# Fitting a nanobody to a helical site on aminopeptidase N

A protein surface that mixes charged and oily side chains poses a double problem: a binder must cover the nonpolar patches while leaving the nearby charges with water or a suitable partner. The helical site studied here, on aminopeptidase N from Mycobacteriales, was such a surface, and the binder was a 114-residue nanobody. All structures and binding outcomes below came from computation, and none was measured.

Target sequence, possibly a single domain: MQRDPTAAGKRHAAQARAARPQFVVKDEAFTTVVEDDTLANATGRAMIAGIAAPGQGELLKPFARRYFQAIPGVWARRSGEVAQSVVIGLYPHWDISEQGITAAEEFLSDPEVPPALRRLVLEGQAAVQRSLRARNFDADG

Starting nanobody: QVQLQESGGGLVQAGGSLRLSCAASGSISEFDYSGWYRQAPGKQREFVAISWDKGTDYAGSVKGRFTISRDNAKNTVYLQMNSLEPEDTAVYYCNVFRKFKLYWGQGTQVTVSA

Numbering runs sequentially along each chain and follows no antibody scheme. Each mutant was built from, and compared with, the best design so far, called the reference. Edited residues always belong to the nanobody.

## 1. Gly55→Arg/Asp57→Glu

In CDR2, Gly55 grazed the target's Glu58, while Asp57 lay against the target's Phe23 and hydrogen-bonded to its backbone. Taken together, the edits appeared to favor predicted binding strongly, and the mutant became the reference.

Arg55 packed against Glu58, and Glu57 traded the hydrogen bond for packing on both Phe23 and the target's Leu59. The nanobody's Trp52 lost a hydrogen bond to Glu58 but reached Phe23, and its Asp53 gained a salt bridge to the target's Lys61. The longer side chains probably improved the whole loop's fit.

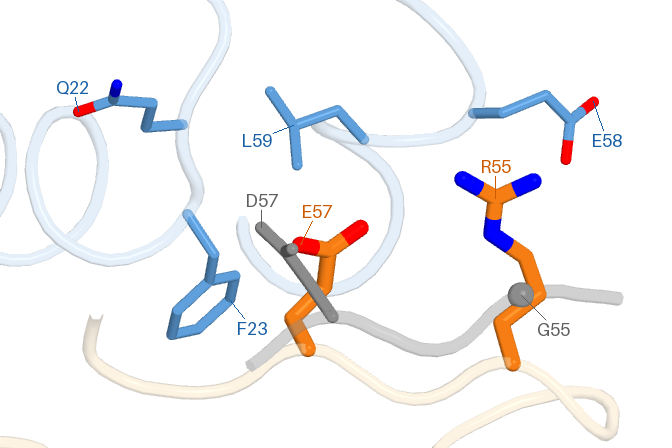
Gly55→Arg/Asp57→Glu near the target's Phe23, Glu58 and Leu59, with old side chains gray, new ones orange and target residues blue. Throughout, dashed lines are the polar contacts of just the one model drawn; the text goes by what most predictions agree on, which may be fewer bonds.

## 2. Asp32→Gln/Trp52→Leu/Phe100→Ser

Asp32 formed a salt bridge with the target's Arg65. Trp52 covered the target's Phe23, Leu59, Lys61 and Pro62, and Phe100 its Phe68, Gln69, Glu106 and Phe107. With these edits, the model showed much looser binding.

No reliable bound structure emerged. Losing a charge pair and two large rings at once probably removed too much of the interface.

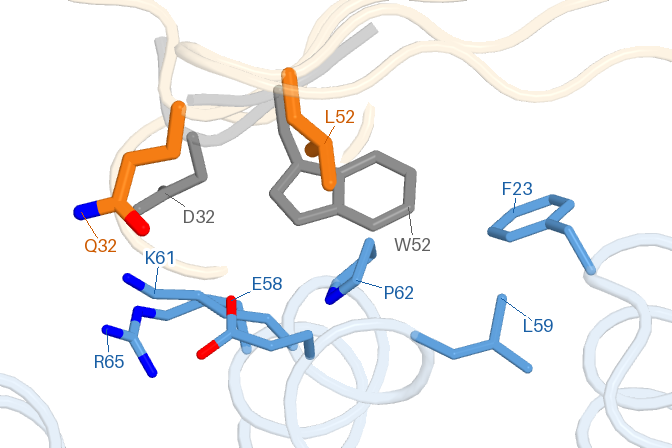
Asp32→Gln/Trp52→Leu overlaid on the reference pose, near the target's Phe23, Pro62 and Arg65.

## 3. Asp53→Arg/Arg55→Phe

Asp53 paired with the target's Lys61, and Arg55 rested on its Glu58. Binding was predicted to be severely compromised.

The mutant could not be placed with confidence. Arg53 would face another positive charge, and Phe55 offered none to Glu58, so electrostatic mismatch was plausible.

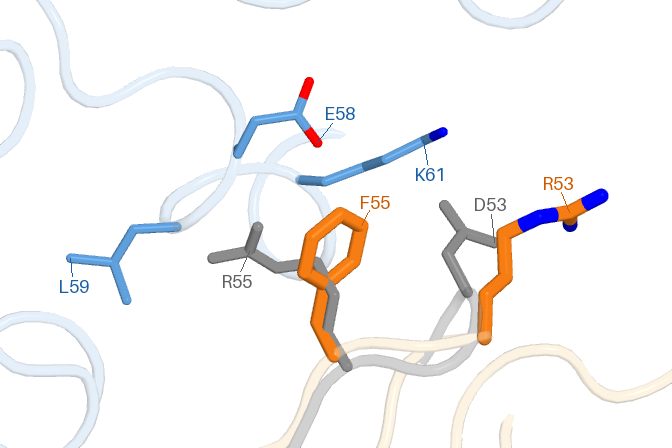
Asp53→Arg/Arg55→Phe overlaid on the reference pose, near the target's Glu58 and Lys61.

## 4. Asp32→Glu/Glu57→Asp

Asp32 bridged to the target's Arg65, while Glu57 touched its Phe23 and Leu59. This exchange of acids appeared to disfavor modelled binding strongly.

Glu32 kept the salt bridge. Asp57 recovered the backbone hydrogen bond but missed Leu59, and the nanobody's Trp52 left Phe23. The lost packing pointed toward position 57, though neither edit was isolated.

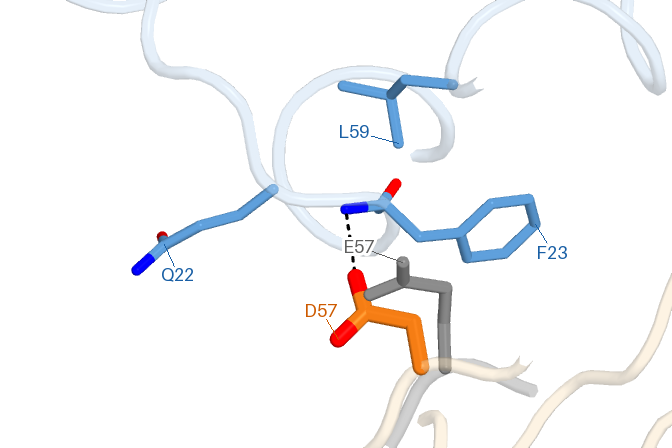
Glu57→Asp near the target's Phe23 and Leu59.

## 5. Ile50→Tyr/Asp53→Tyr/Phe100→Asn

Ile50 sat against the target's Phe23 and Pro62, Asp53 paired with its Lys61, and Phe100 lay on its Phe68 and Phe107. Introducing these edits gave far looser predicted binding.

The bound arrangement was uncertain. Crowding at 50, a lost charge at 53 or a polar amide against aromatic rings could each have contributed.

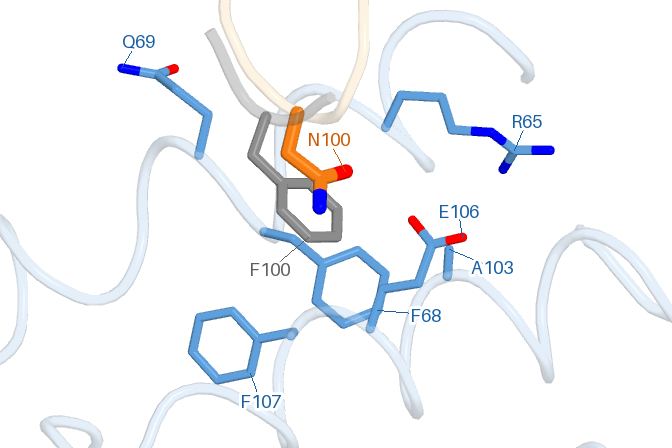
Phe100→Asn overlaid on the reference pose, near the target's Phe68 and Phe107.

## 6. Glu30→Gly/Glu57→Asp

Glu30, in CDR1, had no lasting partner, whereas Glu57 touched the target's Phe23 and Leu59. The pair was expected to impair binding greatly.

Gly30 stayed out of contact. Asp57 again gave up Leu59 for the hydrogen bond, and the nanobody's Trp52 lost Phe23. Its Asp53 also came near the target's Glu58, suggesting added repulsion.

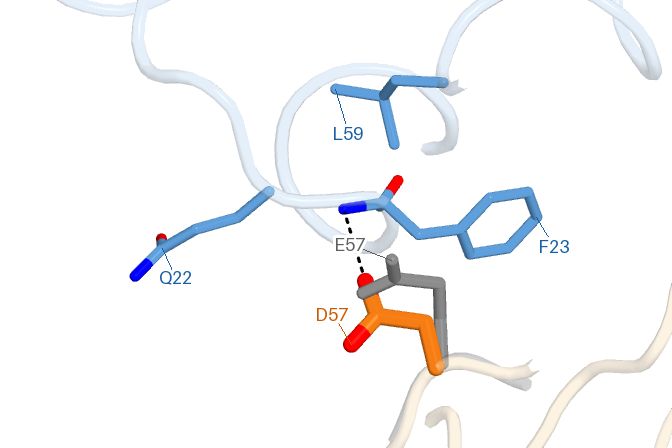
Glu57→Asp beside the target's Gln22, Phe23 and Leu59.

## 7. Asp53→Thr/Arg55→Val/Phe97→Arg

Asp53 and Arg55 met the target's Lys61 and Glu58, while Phe97, in CDR3, packed on its Arg65, Arg66 and Gln69. As a set, the edits appeared highly unfavorable to predicted binding.

No dependable complex resulted. Two complementary charges were gone, and Arg97 would probably be repelled by the target's arginines.

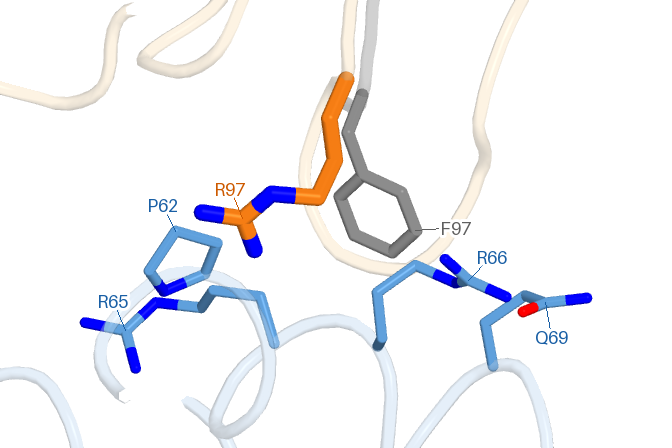
Phe97→Arg overlaid on the reference pose, near the target's Arg65, Arg66 and Gln69.

## 8. Arg55→Lys/Phe97→Val

Arg55 leaned on the target's Glu58, and Phe97 on its Arg65, Arg66 and Gln69. With both replaced, computed binding loosened sharply.

The model settled on no clear placement. Lysine preserved the charge, making valine's short reach a suspect, although arginine's shape may also have mattered.

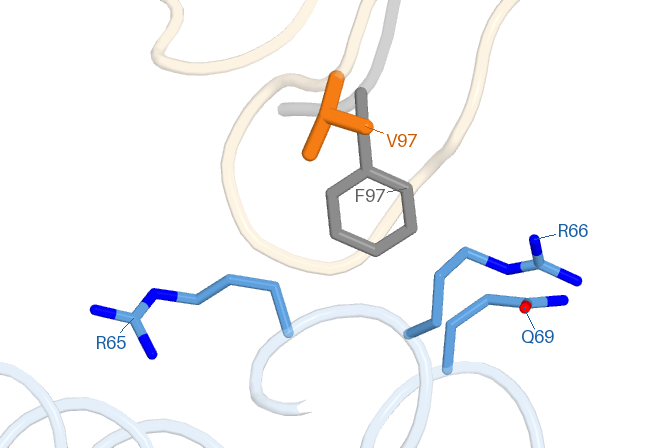
Phe97→Val overlaid on the reference pose, near the target's Arg65, Arg66 and Gln69.

## 9. Phe97→Gly

This edit removed the side chain lying against the target's Arg65, Arg66 and Gln69. Binding was predicted to suffer heavily.

No trustworthy pose remained. Arginine and glutamine have hydrocarbon stems that offer packing surface, and glycine probably left these uncovered while making the loop more flexible.

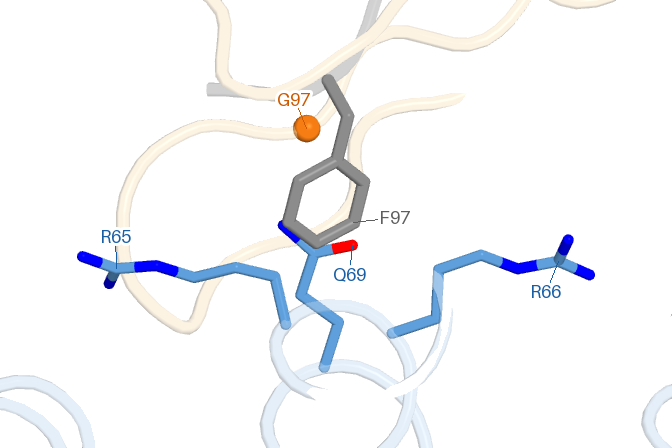
Phe97→Gly near the target's Arg65, Arg66 and Gln69.

## 10. Asp53→Tyr/Phe100→Trp/Leu102→Phe

Asp53 paired with the target's Lys61, Phe100 covered the patch around its Phe68, and Leu102 brushed its Arg66. Together, the edits appeared to work strongly against modelled binding.

The complex was poorly defined. Larger rings may have crowded CDR3, but the missing salt bridge could equally have been responsible.

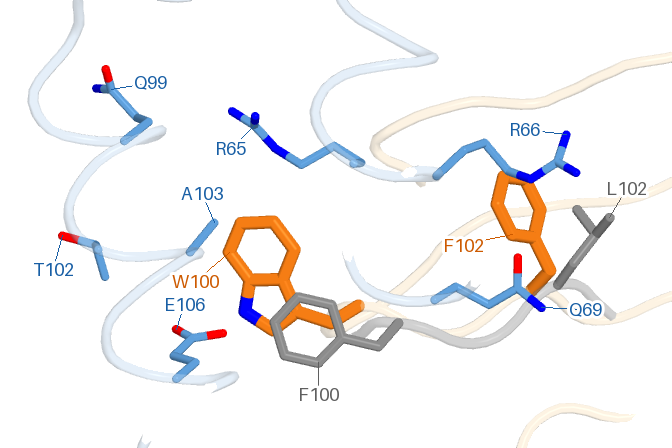
Phe100→Trp/Leu102→Phe overlaid on the reference pose, near the target's Arg66, Gln69 and Glu106.

## 11. Asp53→Ile/Phe100→Gly/Leu102→Gln

The same positions, facing the target's Lys61, Phe68 and Arg66 respectively, received different residues. The prediction was for much looser binding.

No convincing binding mode was found. Isoleucine could not pair with lysine, and glycine would leave the aromatic patch bare, both plausible costs.

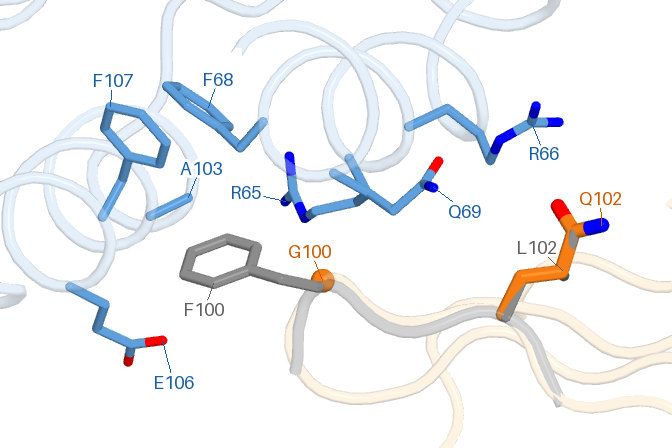
Phe100→Gly/Leu102→Gln overlaid on the reference pose, near the target's Arg66, Phe68 and Phe107.

## 12. Glu57→Asp/Arg98→Lys

Glu57 packed on the target's Phe23 and Leu59, and Arg98 had no persistent contact. Expected binding was badly compromised.

Lys98 found no partner, and Asp57 again hydrogen-bonded to Phe23 without reaching Leu59. The nanobody's Trp52 shifted from the target's Phe23 and Lys61 to its Glu58, which Asp53 also approached. Similar losses with different companion edits suggested that aspartate was too short here.

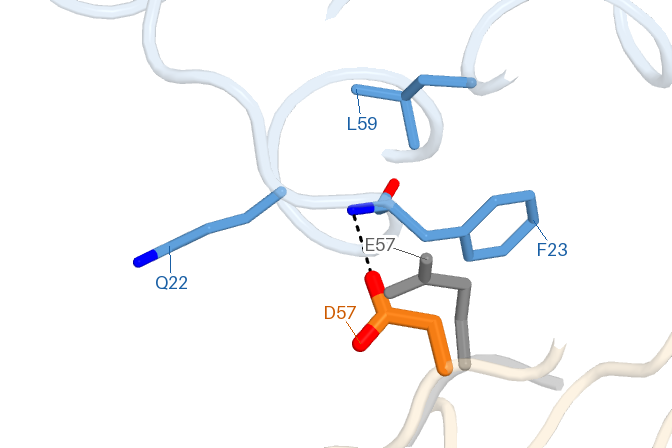
Glu57→Asp with the target's Gln22, Phe23 and Leu59.

## 13. Asp53→Tyr/Phe100→Thr

Asp53 bridged to the target's Lys61, and Phe100 rested on its Phe68 and Phe107. The combination appeared to disfavor predicted binding by a wide margin.

Its pose was unresolved. Small, polar threonine probably covered the rings poorly, though the loss of Asp53 again confounded the comparison.

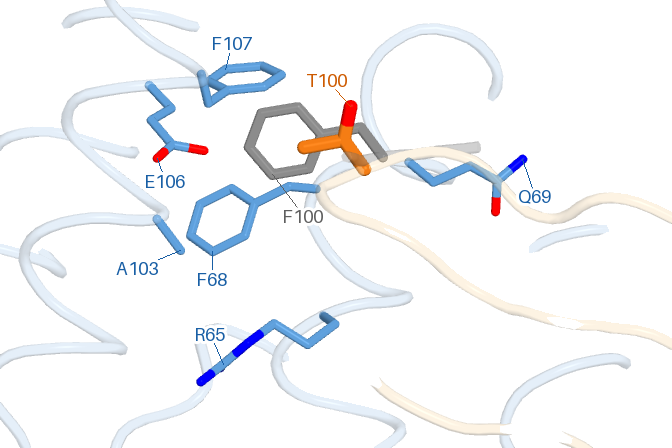
Phe100→Thr overlaid on the reference pose, near the target's Phe68 and Phe107.

## 14. Tyr33→Met

Tyr33, in CDR1, spanned the target's Pro62 and Arg66. With methionine there, the model showed far looser binding.

Met33 retained only Pro62. The nanobody's Arg55 also lost the target's Glu58, and its Glu57 lost Leu59, so the ring may have steadied the wider interface.

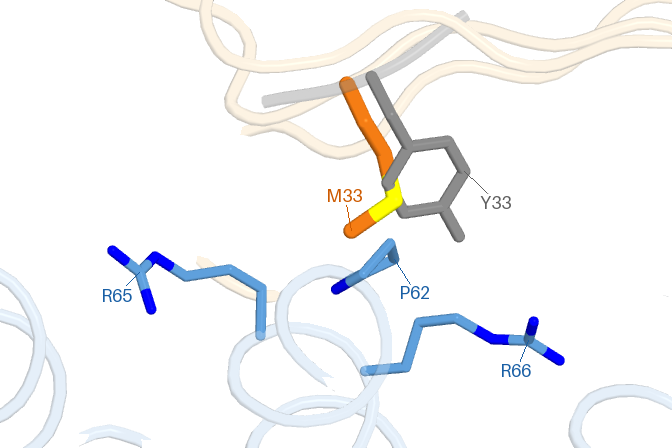
Tyr33→Met near the target's Pro62 and Arg66.

## 15. Phe97→Met

Phe97 lay along the target's Arg65, Arg66 and Gln69. Binding was predicted to improve with this edit, which was carried into the new reference.

Met97 kept the same partners, so the contacts alone did not explain the gain. A long, flexible, uncharged chain may have followed their stems better than a rigid ring, with the reach that valine and glycine lacked.

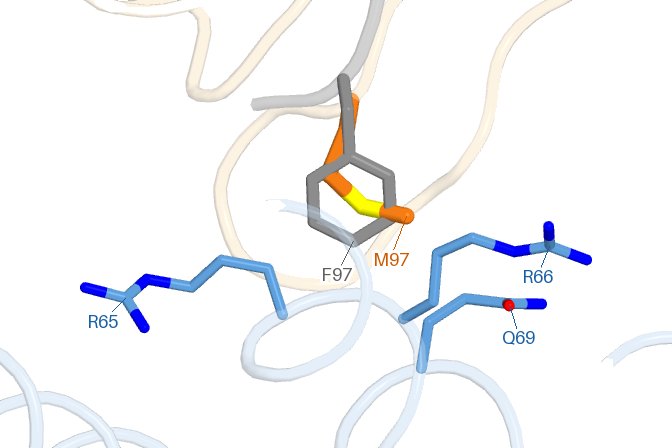
Phe97→Met near the target's Arg65, Arg66 and Gln69.

## 16. Arg55→Tyr

In the updated reference, Arg55 packed on the target's Leu59. Taken on its own, the edit appeared to disfavor computed binding strongly.

Tyr55 packed against and hydrogen-bonded to the target's Glu58, but the nanobody's Trp52 lost Phe23. The new bond apparently could not repay the lost charge and packing.

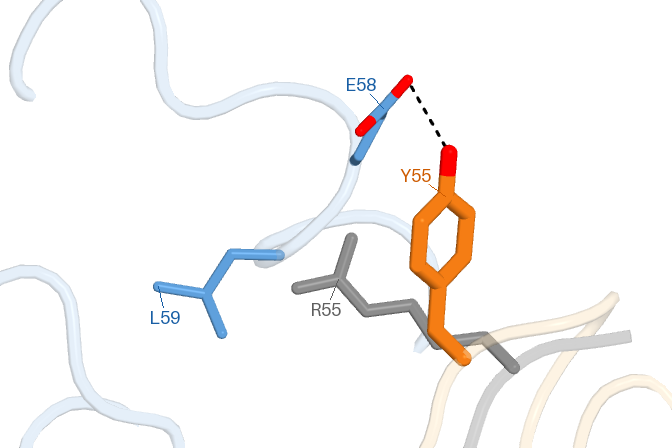
Arg55→Tyr near the target's Glu58 and Leu59.

## 17. Ser34→Thr/Lys99→Ser/Phe100→Leu

Ser34 and Lys99 lacked stable target contacts, while Phe100 touched the target's Phe68, Gln69, Ala103, Glu106 and Phe107. Introducing all three edits gave much looser predicted binding.

The model offered no secure pose, so contacts could not identify the cause.

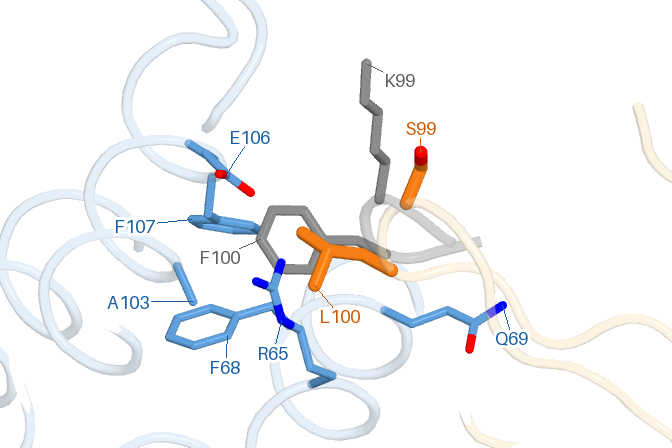
Lys99→Ser/Phe100→Leu near the target's Phe68, Glu106 and Phe107.

## 18. Lys54→Asp/Lys99→Ser/Phe100→Leu

Neither lysine held a steady contact, and Phe100 occupied the same target patch. Binding was expected to improve, and all three edits were retained.

Leu100 kept the target's Phe68, Ala103, Glu106 and Phe107 but lost Gln69. Ser99 skimmed Glu106, and Asp54 had no regular partner. Comparison with the previous mutant suggested that Thr34 was harmful, Asp54 helpful, or both. Shedding positive charge may have suited the site's basic residues, but no edit earned individual credit.

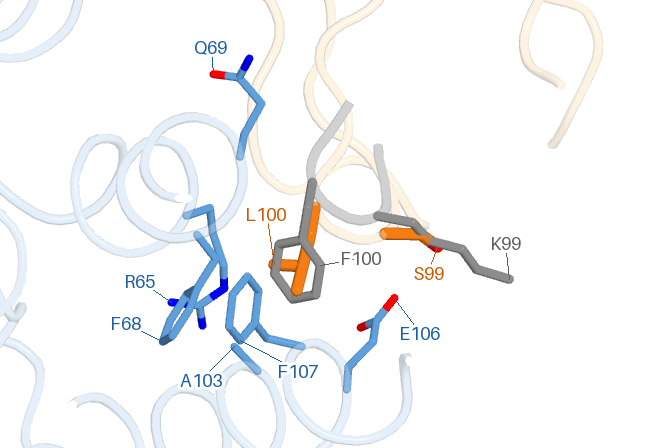
Lys99→Ser/Phe100→Leu beside the target's Phe68, Ala103, Glu106 and Phe107.

## What this target wants

The best design carried Lys54→Asp/Gly55→Arg/Asp57→Glu/Phe97→Met/Lys99→Ser/Phe100→Leu. Its interface was confidently modelled, and its predicted binding far exceeded that of the start.

Final nanobody: QVQLQESGGGLVQAGGSLRLSCAASGSISEFDYSGWYRQAPGKQREFVAISWDDRTEYAGSVKGRFTISRDNAKNTVYLQMNSLEPEDTAVYYCNVMRSLKLYWGQGTQVTVSA

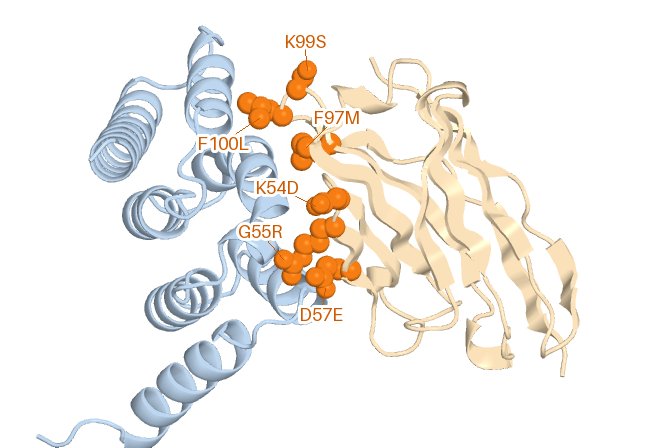
The final complex, with the target pale blue, the nanobody pale orange and side chains differing from the start as orange spheres.

The predictions favored close packing around the target's Phe23, Leu59 and Pro62, supplied by the nanobody's Tyr33, Ile50, Trp52 and the long side chain of Glu57. Its Asp32, Asp53 and Arg55 formed salt bridges with the target's Arg65, Lys61 and Glu58, respectively. The unedited framework residues Tyr37 and Phe47 added a hydrogen bond to the target's Asp27 and packing on its Phe23 and Val24.

In CDR3, the predictions favored a long, uncharged side chain at 97, methionine above phenylalanine, and a hydrophobic one at 100, leucine or phenylalanine, against the target's Phe68 and Phe107. The clearest edits to avoid, each tested alone, were Tyr33→Met, Arg55→Tyr and Phe97→Gly. Shortening Glu57, replacing Asp53 and placing small or polar residues at 100 also accompanied large predicted losses, though always alongside other edits.